Biochemist: Which surface does this 71-residue minibinder cover? Its target is an RHS repeat protein from Streptomyces sp. SID3343, possibly just one domain.

Target: MGDELGADQVKTTTDPRGRTLAYTYDELGRKTSMRQDSPSGPLRAEWAYDALPGGLGLPRSSTRVDNGLRYVSETTGYDTVGHPTGVKVTIPSAPGEEKLAGEYTTNSSFTAGVGLLDKVTYSRSWTTDTRSSGS

Starting binder: MSPAKEFLARFMSQQAQMLQRAMEEMDPDDPDYEFWRRMLRYMREFIELIRNGLGGEEVVEDMLDYFNRNQ

Structural biologist: Mostly a face of beta strands. Binder helix 1 runs from target R64 and Y71, across V89, I91 and Y104, to L117 in a loop. Helices 2 and 3 meet the target around Y122. These structures and all effects on binding are computed predictions, with no assay behind them. Each step mutates the best design so far, the template.

Biochemist: Should I expect F46Y, E58Q and Q71F together to leave binding intact, or change it?

Structural biologist: Leave it about intact, the model says, so the template stays. Binder positions 46 and 58 make no lasting target contact before or after. The binder's last residue loses target T121, while a shift in pose lets binder Q15 hydrogen-bond to target T106.

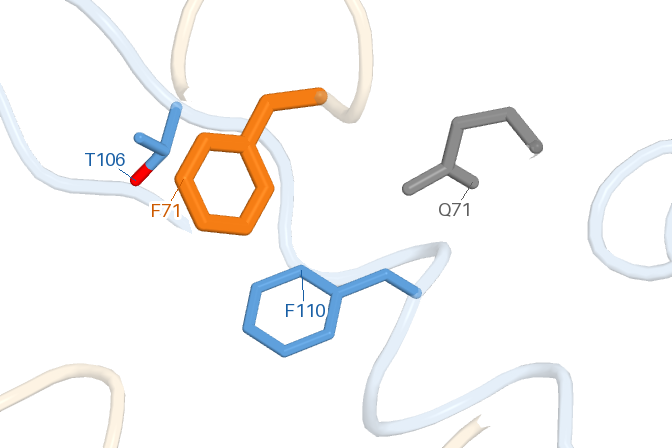
Q71F near target T106 and F110, old binder overlaid on the new pose, with the old side chain gray, the new one orange and target residues blue. In every panel, a dashed line is a polar contact in that particular model; the discussion ignores those that don't recur across predictions.

Biochemist: Would you expect P3L, E25R and V60L to loosen the binder's hold?

Structural biologist: No, the predicted hold is much tighter, and this becomes the template. In helix 1, L3 keeps proline's contacts with target D66 and Y71 and adds R64, while R25, like the glutamate, only grazes target L116. In helix 3, L60 rests against target Y104, which valine hardly reached. The pose shifts too. Longer nonpolar side chains plausibly fill gaps, but no mutation can be credited alone.

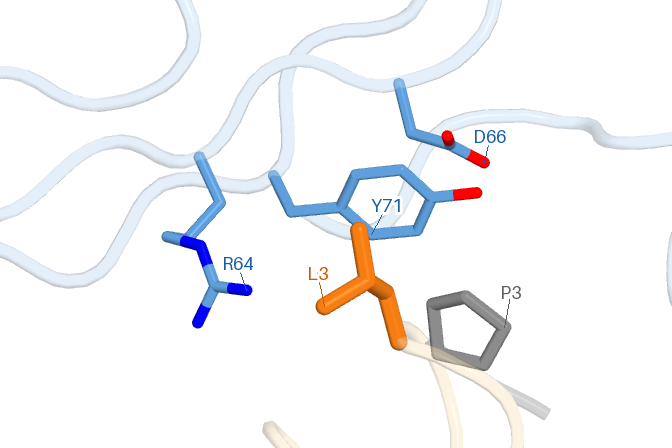
P3L beside target R64, D66 and Y71.

Biochemist: In the model, does L3G tighten or loosen the complex?

Structural biologist: It loosens the modelled complex greatly, leaving no reliable placement for the binder. Glycine has no side chain to cover target R64, D66 and Y71, and its flexibility may also fray the start of helix 1. L3 stays.

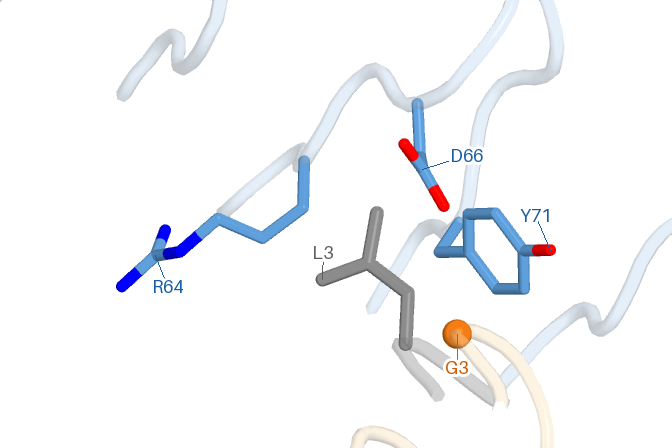
L3G with target R64, D66 and Y71.

Biochemist: Is binding enhanced in the variant with A4L, L8H and I50L?

Structural biologist: No, predicted binding is greatly diminished, with no trustworthy pose, so all are dropped. Binder L8 lay against target I91, L100 and Y104, a greasy patch that probably suits histidine poorly. A4 only skimmed the target, but leucine there might crowd it. I50 had no stable target contact. Their effects can't be separated.

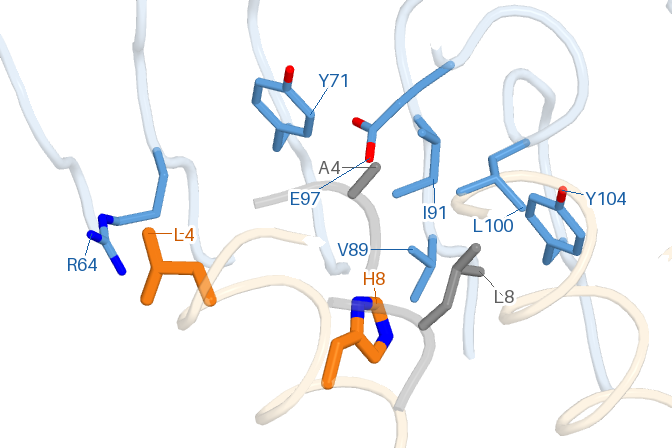
L8H and A4L overlaid on the earlier pose, near target Y71, I91, L100 and Y104.

Biochemist: If L8V, R25Q and L60R were made, would binding suffer?

Structural biologist: Yes, heavily, in the prediction, so the template stands. The shorter V8 keeps target I91 and Y104 but loses L100, and the charged R60 gives up target Y104. Q25 sits closer against target L116. The lost nonpolar contacts may be responsible.

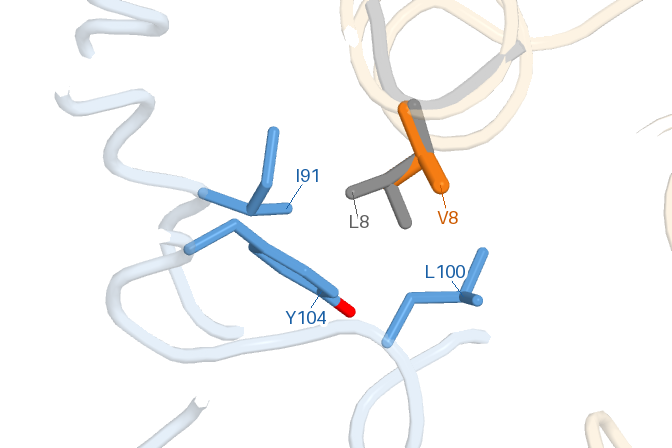
L8V facing target I91, L100 and Y104.

Biochemist: Should I expect A22L to preserve binding, or change it?

Structural biologist: Change it, for the better, in the model, making this the template. Alanine in helix 1 lay against target L117; leucine brushes the stretch from L117 to V120. Binder R25 gains a hydrogen bond to the backbone of target L117, although helix 3 loses some contact with target V120 and Y122. The benefit may come indirectly, through that bond.

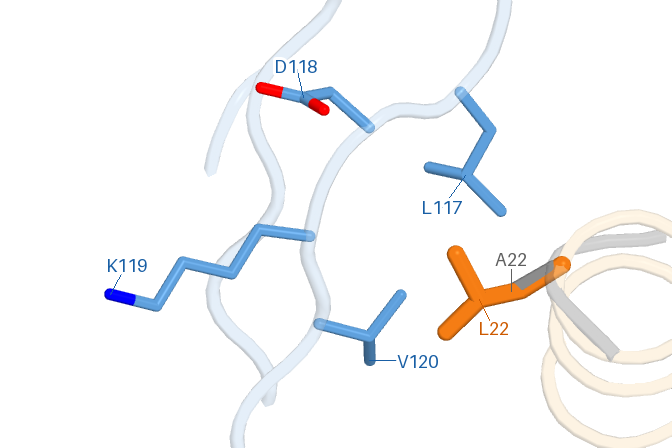
A22L beside target L117, D118, K119 and V120, old binder overlaid on the new pose.

Biochemist: Would you expect L3Y to loosen the hold?

Structural biologist: Yes, it is predicted to loosen, so leucine stays. Tyrosine touches the same target residues, R64, D66 and Y71, so the contacts don't explain the loss.

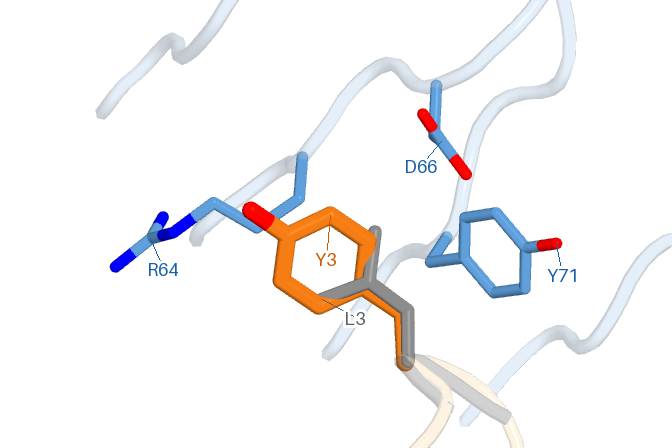
L3Y against target R64, D66 and Y71.

Biochemist: Does F67H tighten or loosen the modelled complex?

Structural biologist: Neither; the modelled complex is about as tight, and the template keeps F67. Both rings lean from helix 3 onto target Y122, suggesting that this spot tolerates some polarity.

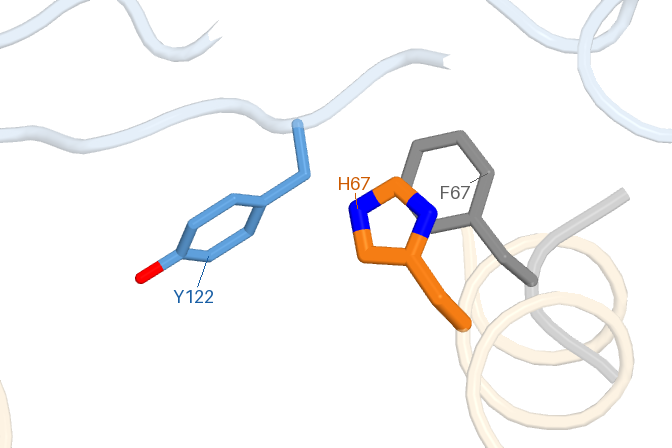
F67H next to target Y122.

Biochemist: Is binding enhanced by the M43F variant?

Structural biologist: No, predicted binding is essentially unaltered, so M43 remains. From helix 2, either side chain meets target Y122, and the ring finds no new partner.

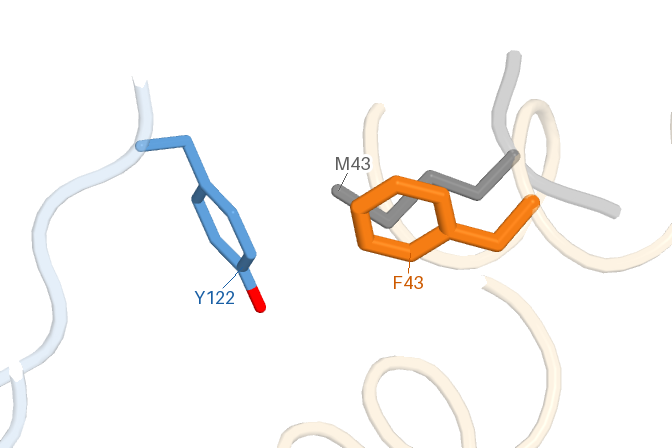
M43F next to target Y122.

Biochemist: If L64F were made, would binding suffer?

Structural biologist: No, predicted binding actually improves, and the mutation joins the template. Leucine in helix 3 touched target R124; phenylalanine also reaches Y104, Y122 and S123. Binder F67 picks up target T121 as well. The broad ring probably fills room that leucine left between the target's tyrosines.

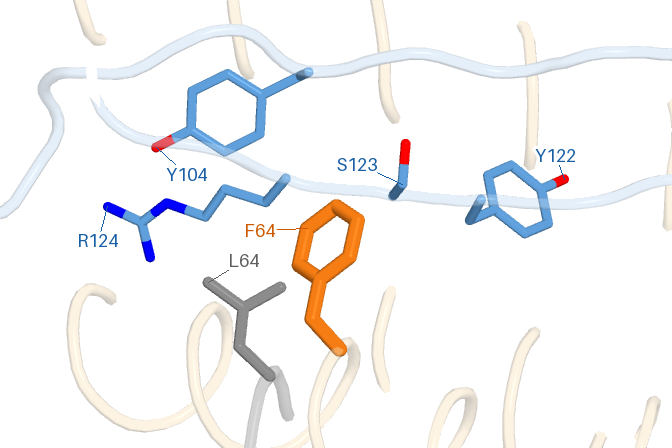
L64F among target Y104, Y122, S123 and R124.

Biochemist: Should I expect L8V, L19E and L22I to leave binding intact?

Structural biologist: No, they change predicted binding much for the worse, and none is kept. V8 again loses target L100, as does binder K5. E19 hydrogen-bonds to target Y122, which leucine only grazed, but binder Q15 loses its own bond there. I22 keeps target L117 and adds K119 and V120. L8V has now appeared in two poor variants, which is suggestive but doesn't isolate it.

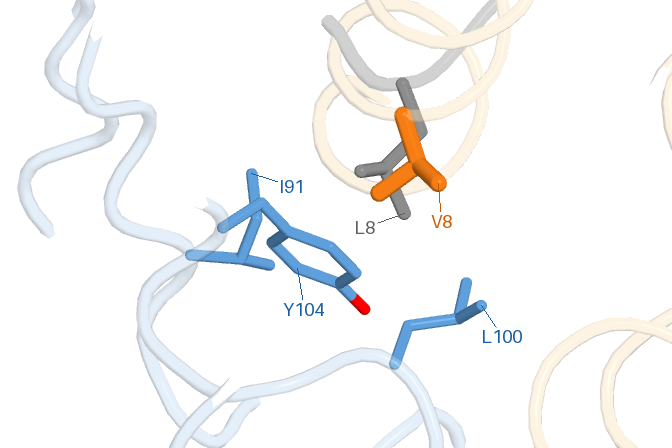
L8V with target I91, L100 and Y104.

Biochemist: Would you expect R25K to loosen the hold?

Structural biologist: Yes, the computed hold loosens, so R25 stays. Arginine lies along target L116 and hydrogen-bonds to the L117 backbone; lysine just brushes L116 and loses the bond. Both are positive, so arginine's reach and hydrogen-bonding tip seem to matter more than charge.

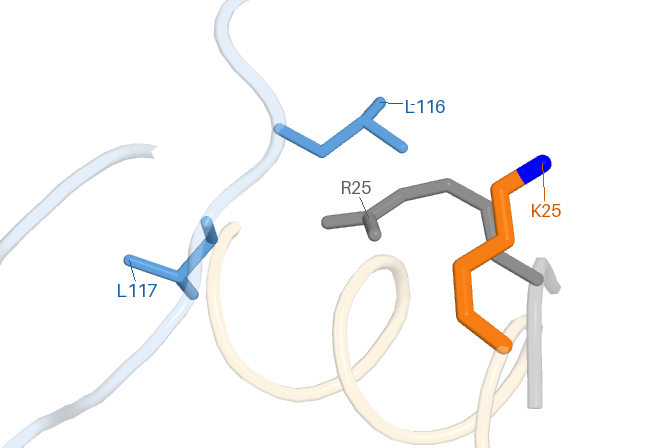
R25K beside target L116 and L117.

Biochemist: In the model, does F7R tighten or loosen the complex?

Structural biologist: It loosens the modelled complex sharply and is discarded. F7, in helix 1, nestles among target R64, Y71, V72, S73, V89 and I91. With arginine the binder sits differently, and R7 touches target H83 and hydrogen-bonds to the V81 backbone. A positive charge presumably fits badly in a largely nonpolar site beside target R64.

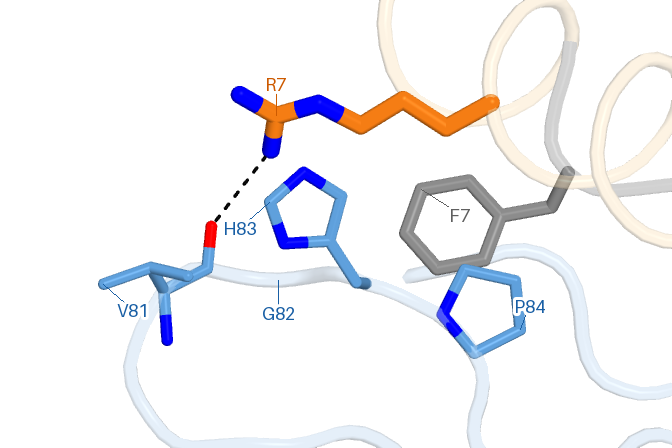
F7R near target V81, G82, H83 and P84, old binder overlaid on the new pose.

Biochemist: Is binding enhanced by F7H, L8F and L22F together?

Structural biologist: No, predicted binding falls steeply, no dependable pose emerges, and the template stays. H7 brings polarity to the site around target V89 and I91, while phenylalanines may crowd the places where binder L8 met target L100 and Y104, and binder L22 met target L117. Any could contribute.

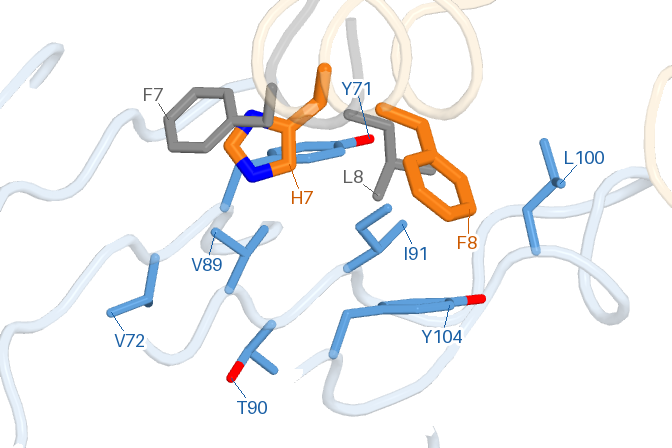
F7H and L8F near target Y71, V89, I91, L100 and Y104.

Biochemist: If E57R were made, would binding suffer?

Structural biologist: Yes, severely, the model predicts, so E57 is retained. Both side chains reach from helix 3 to target K99 and L100, but arginine puts a positive charge close to that lysine. Repulsion is the likely cause.

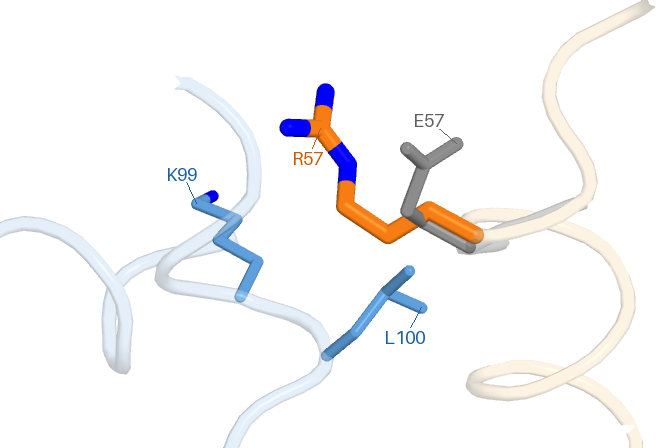
E57R beside target K99 and L100.

Biochemist: Should I expect L8A, S13A and Q15E to preserve binding, or change it?

Structural biologist: Change it, for the worse, by prediction, so they are dropped. A8 scarcely reaches target I91 and loses L100 and Y104, and binder F11 loses target V87 and T106. Binder position 13 stays clear of the target. E15 keeps the hydrogen bond to target Y122 and adds one to T106, while binder K5 forms a salt bridge with target E97. These polar gains apparently can't repay the lost packing.

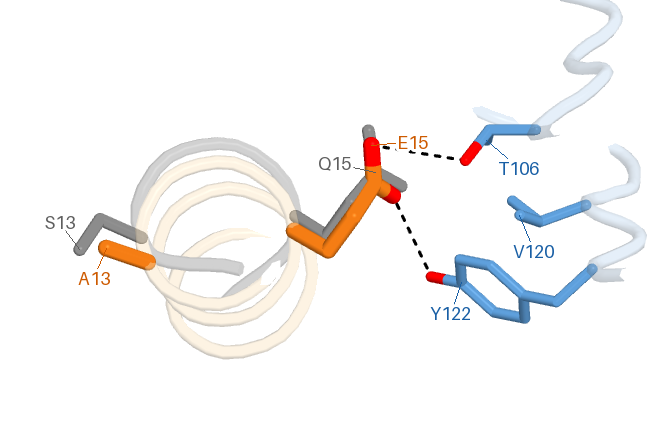
Q15E and S13A, with target T106, V120 and Y122.

Biochemist: Would you expect L8P to loosen the hold?

Structural biologist: Yes, the predicted hold is far looser, so L8 stays. The binder adopts another pose, with P8 against target P59 and P84 instead of I91, L100 and Y104. Proline lacks a backbone NH and may distort helix 1, besides removing leucine's contacts.

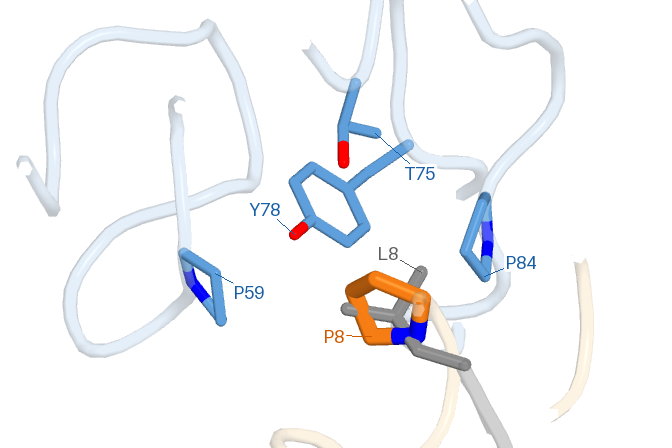
L8P near target P59, T75, Y78 and P84, old binder overlaid on the new pose.

Biochemist: Does F64W tighten or loosen the modelled complex?

Structural biologist: It loosens the modelled complex, so phenylalanine remains. Tryptophan keeps target Y104, Y122, S123 and R124, but binder F11, M39 and F67 lose target T106, Y122 and T121, respectively. The larger ring may prop the surfaces apart.

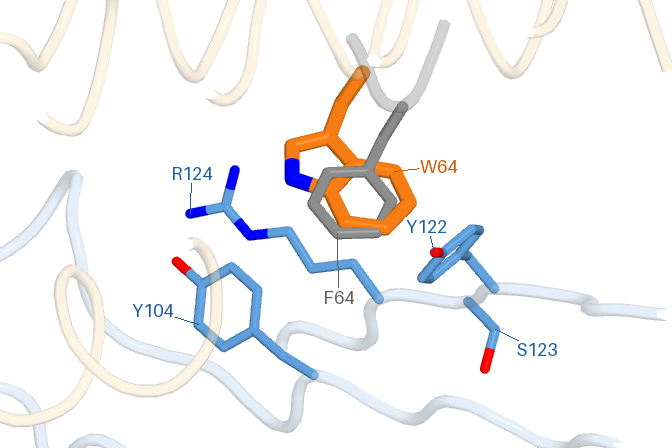
F64W among target Y104, Y122, S123 and R124.

Biochemist: Which design comes out best?

Structural biologist: The one carrying P3L, A22L, E25R, V60L and L64F. It is predicted to bind far better than the start, with a confidently modelled interface.

Final binder: MSLAKEFLARFMSQQAQMLQRLMERMDPDDPDYEFWRRMLRYMREFIELIRNGLGGEEVLEDMFDYFNRNQ

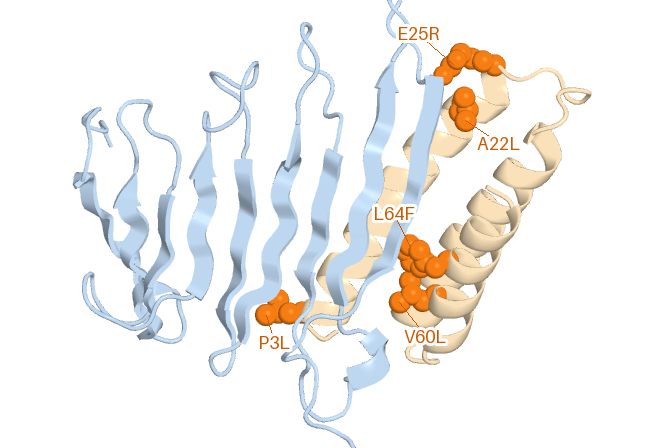
The whole final complex, target pale blue and binder pale orange, with side chains that differ from the start as orange spheres.

Biochemist: So what does this target want from a binder?

Structural biologist: The predictions favor a nonpolar face on binder helix 1: L3 over target R64, D66 and Y71, F7 against target V89 and I91, and L8 on target I91, L100 and Y104. Farther along, they favor binder L22 by the target's loop and R25 bonding to its L117 backbone. Binder F11 and Q15 also contact the strands, though neither was changed alone.

On helix 3, they favor phenylalanine at 64 between target Y104 and Y122, with leucine too small and tryptophan apparently too large. Glutamate at 57 suits target K99, and L60 covers target Y104, although its own contribution was never isolated. Binder positions 43 and 67 tolerate the alternatives tried.

They disfavor glycine or tyrosine at binder position 3, arginine at 7, proline at 8, lysine at 25 and positive charge facing target K99. Every variant replacing L8 fared worse, though most carried other mutations, so avoid trading that nonpolar contact for extra hydrogen bonds.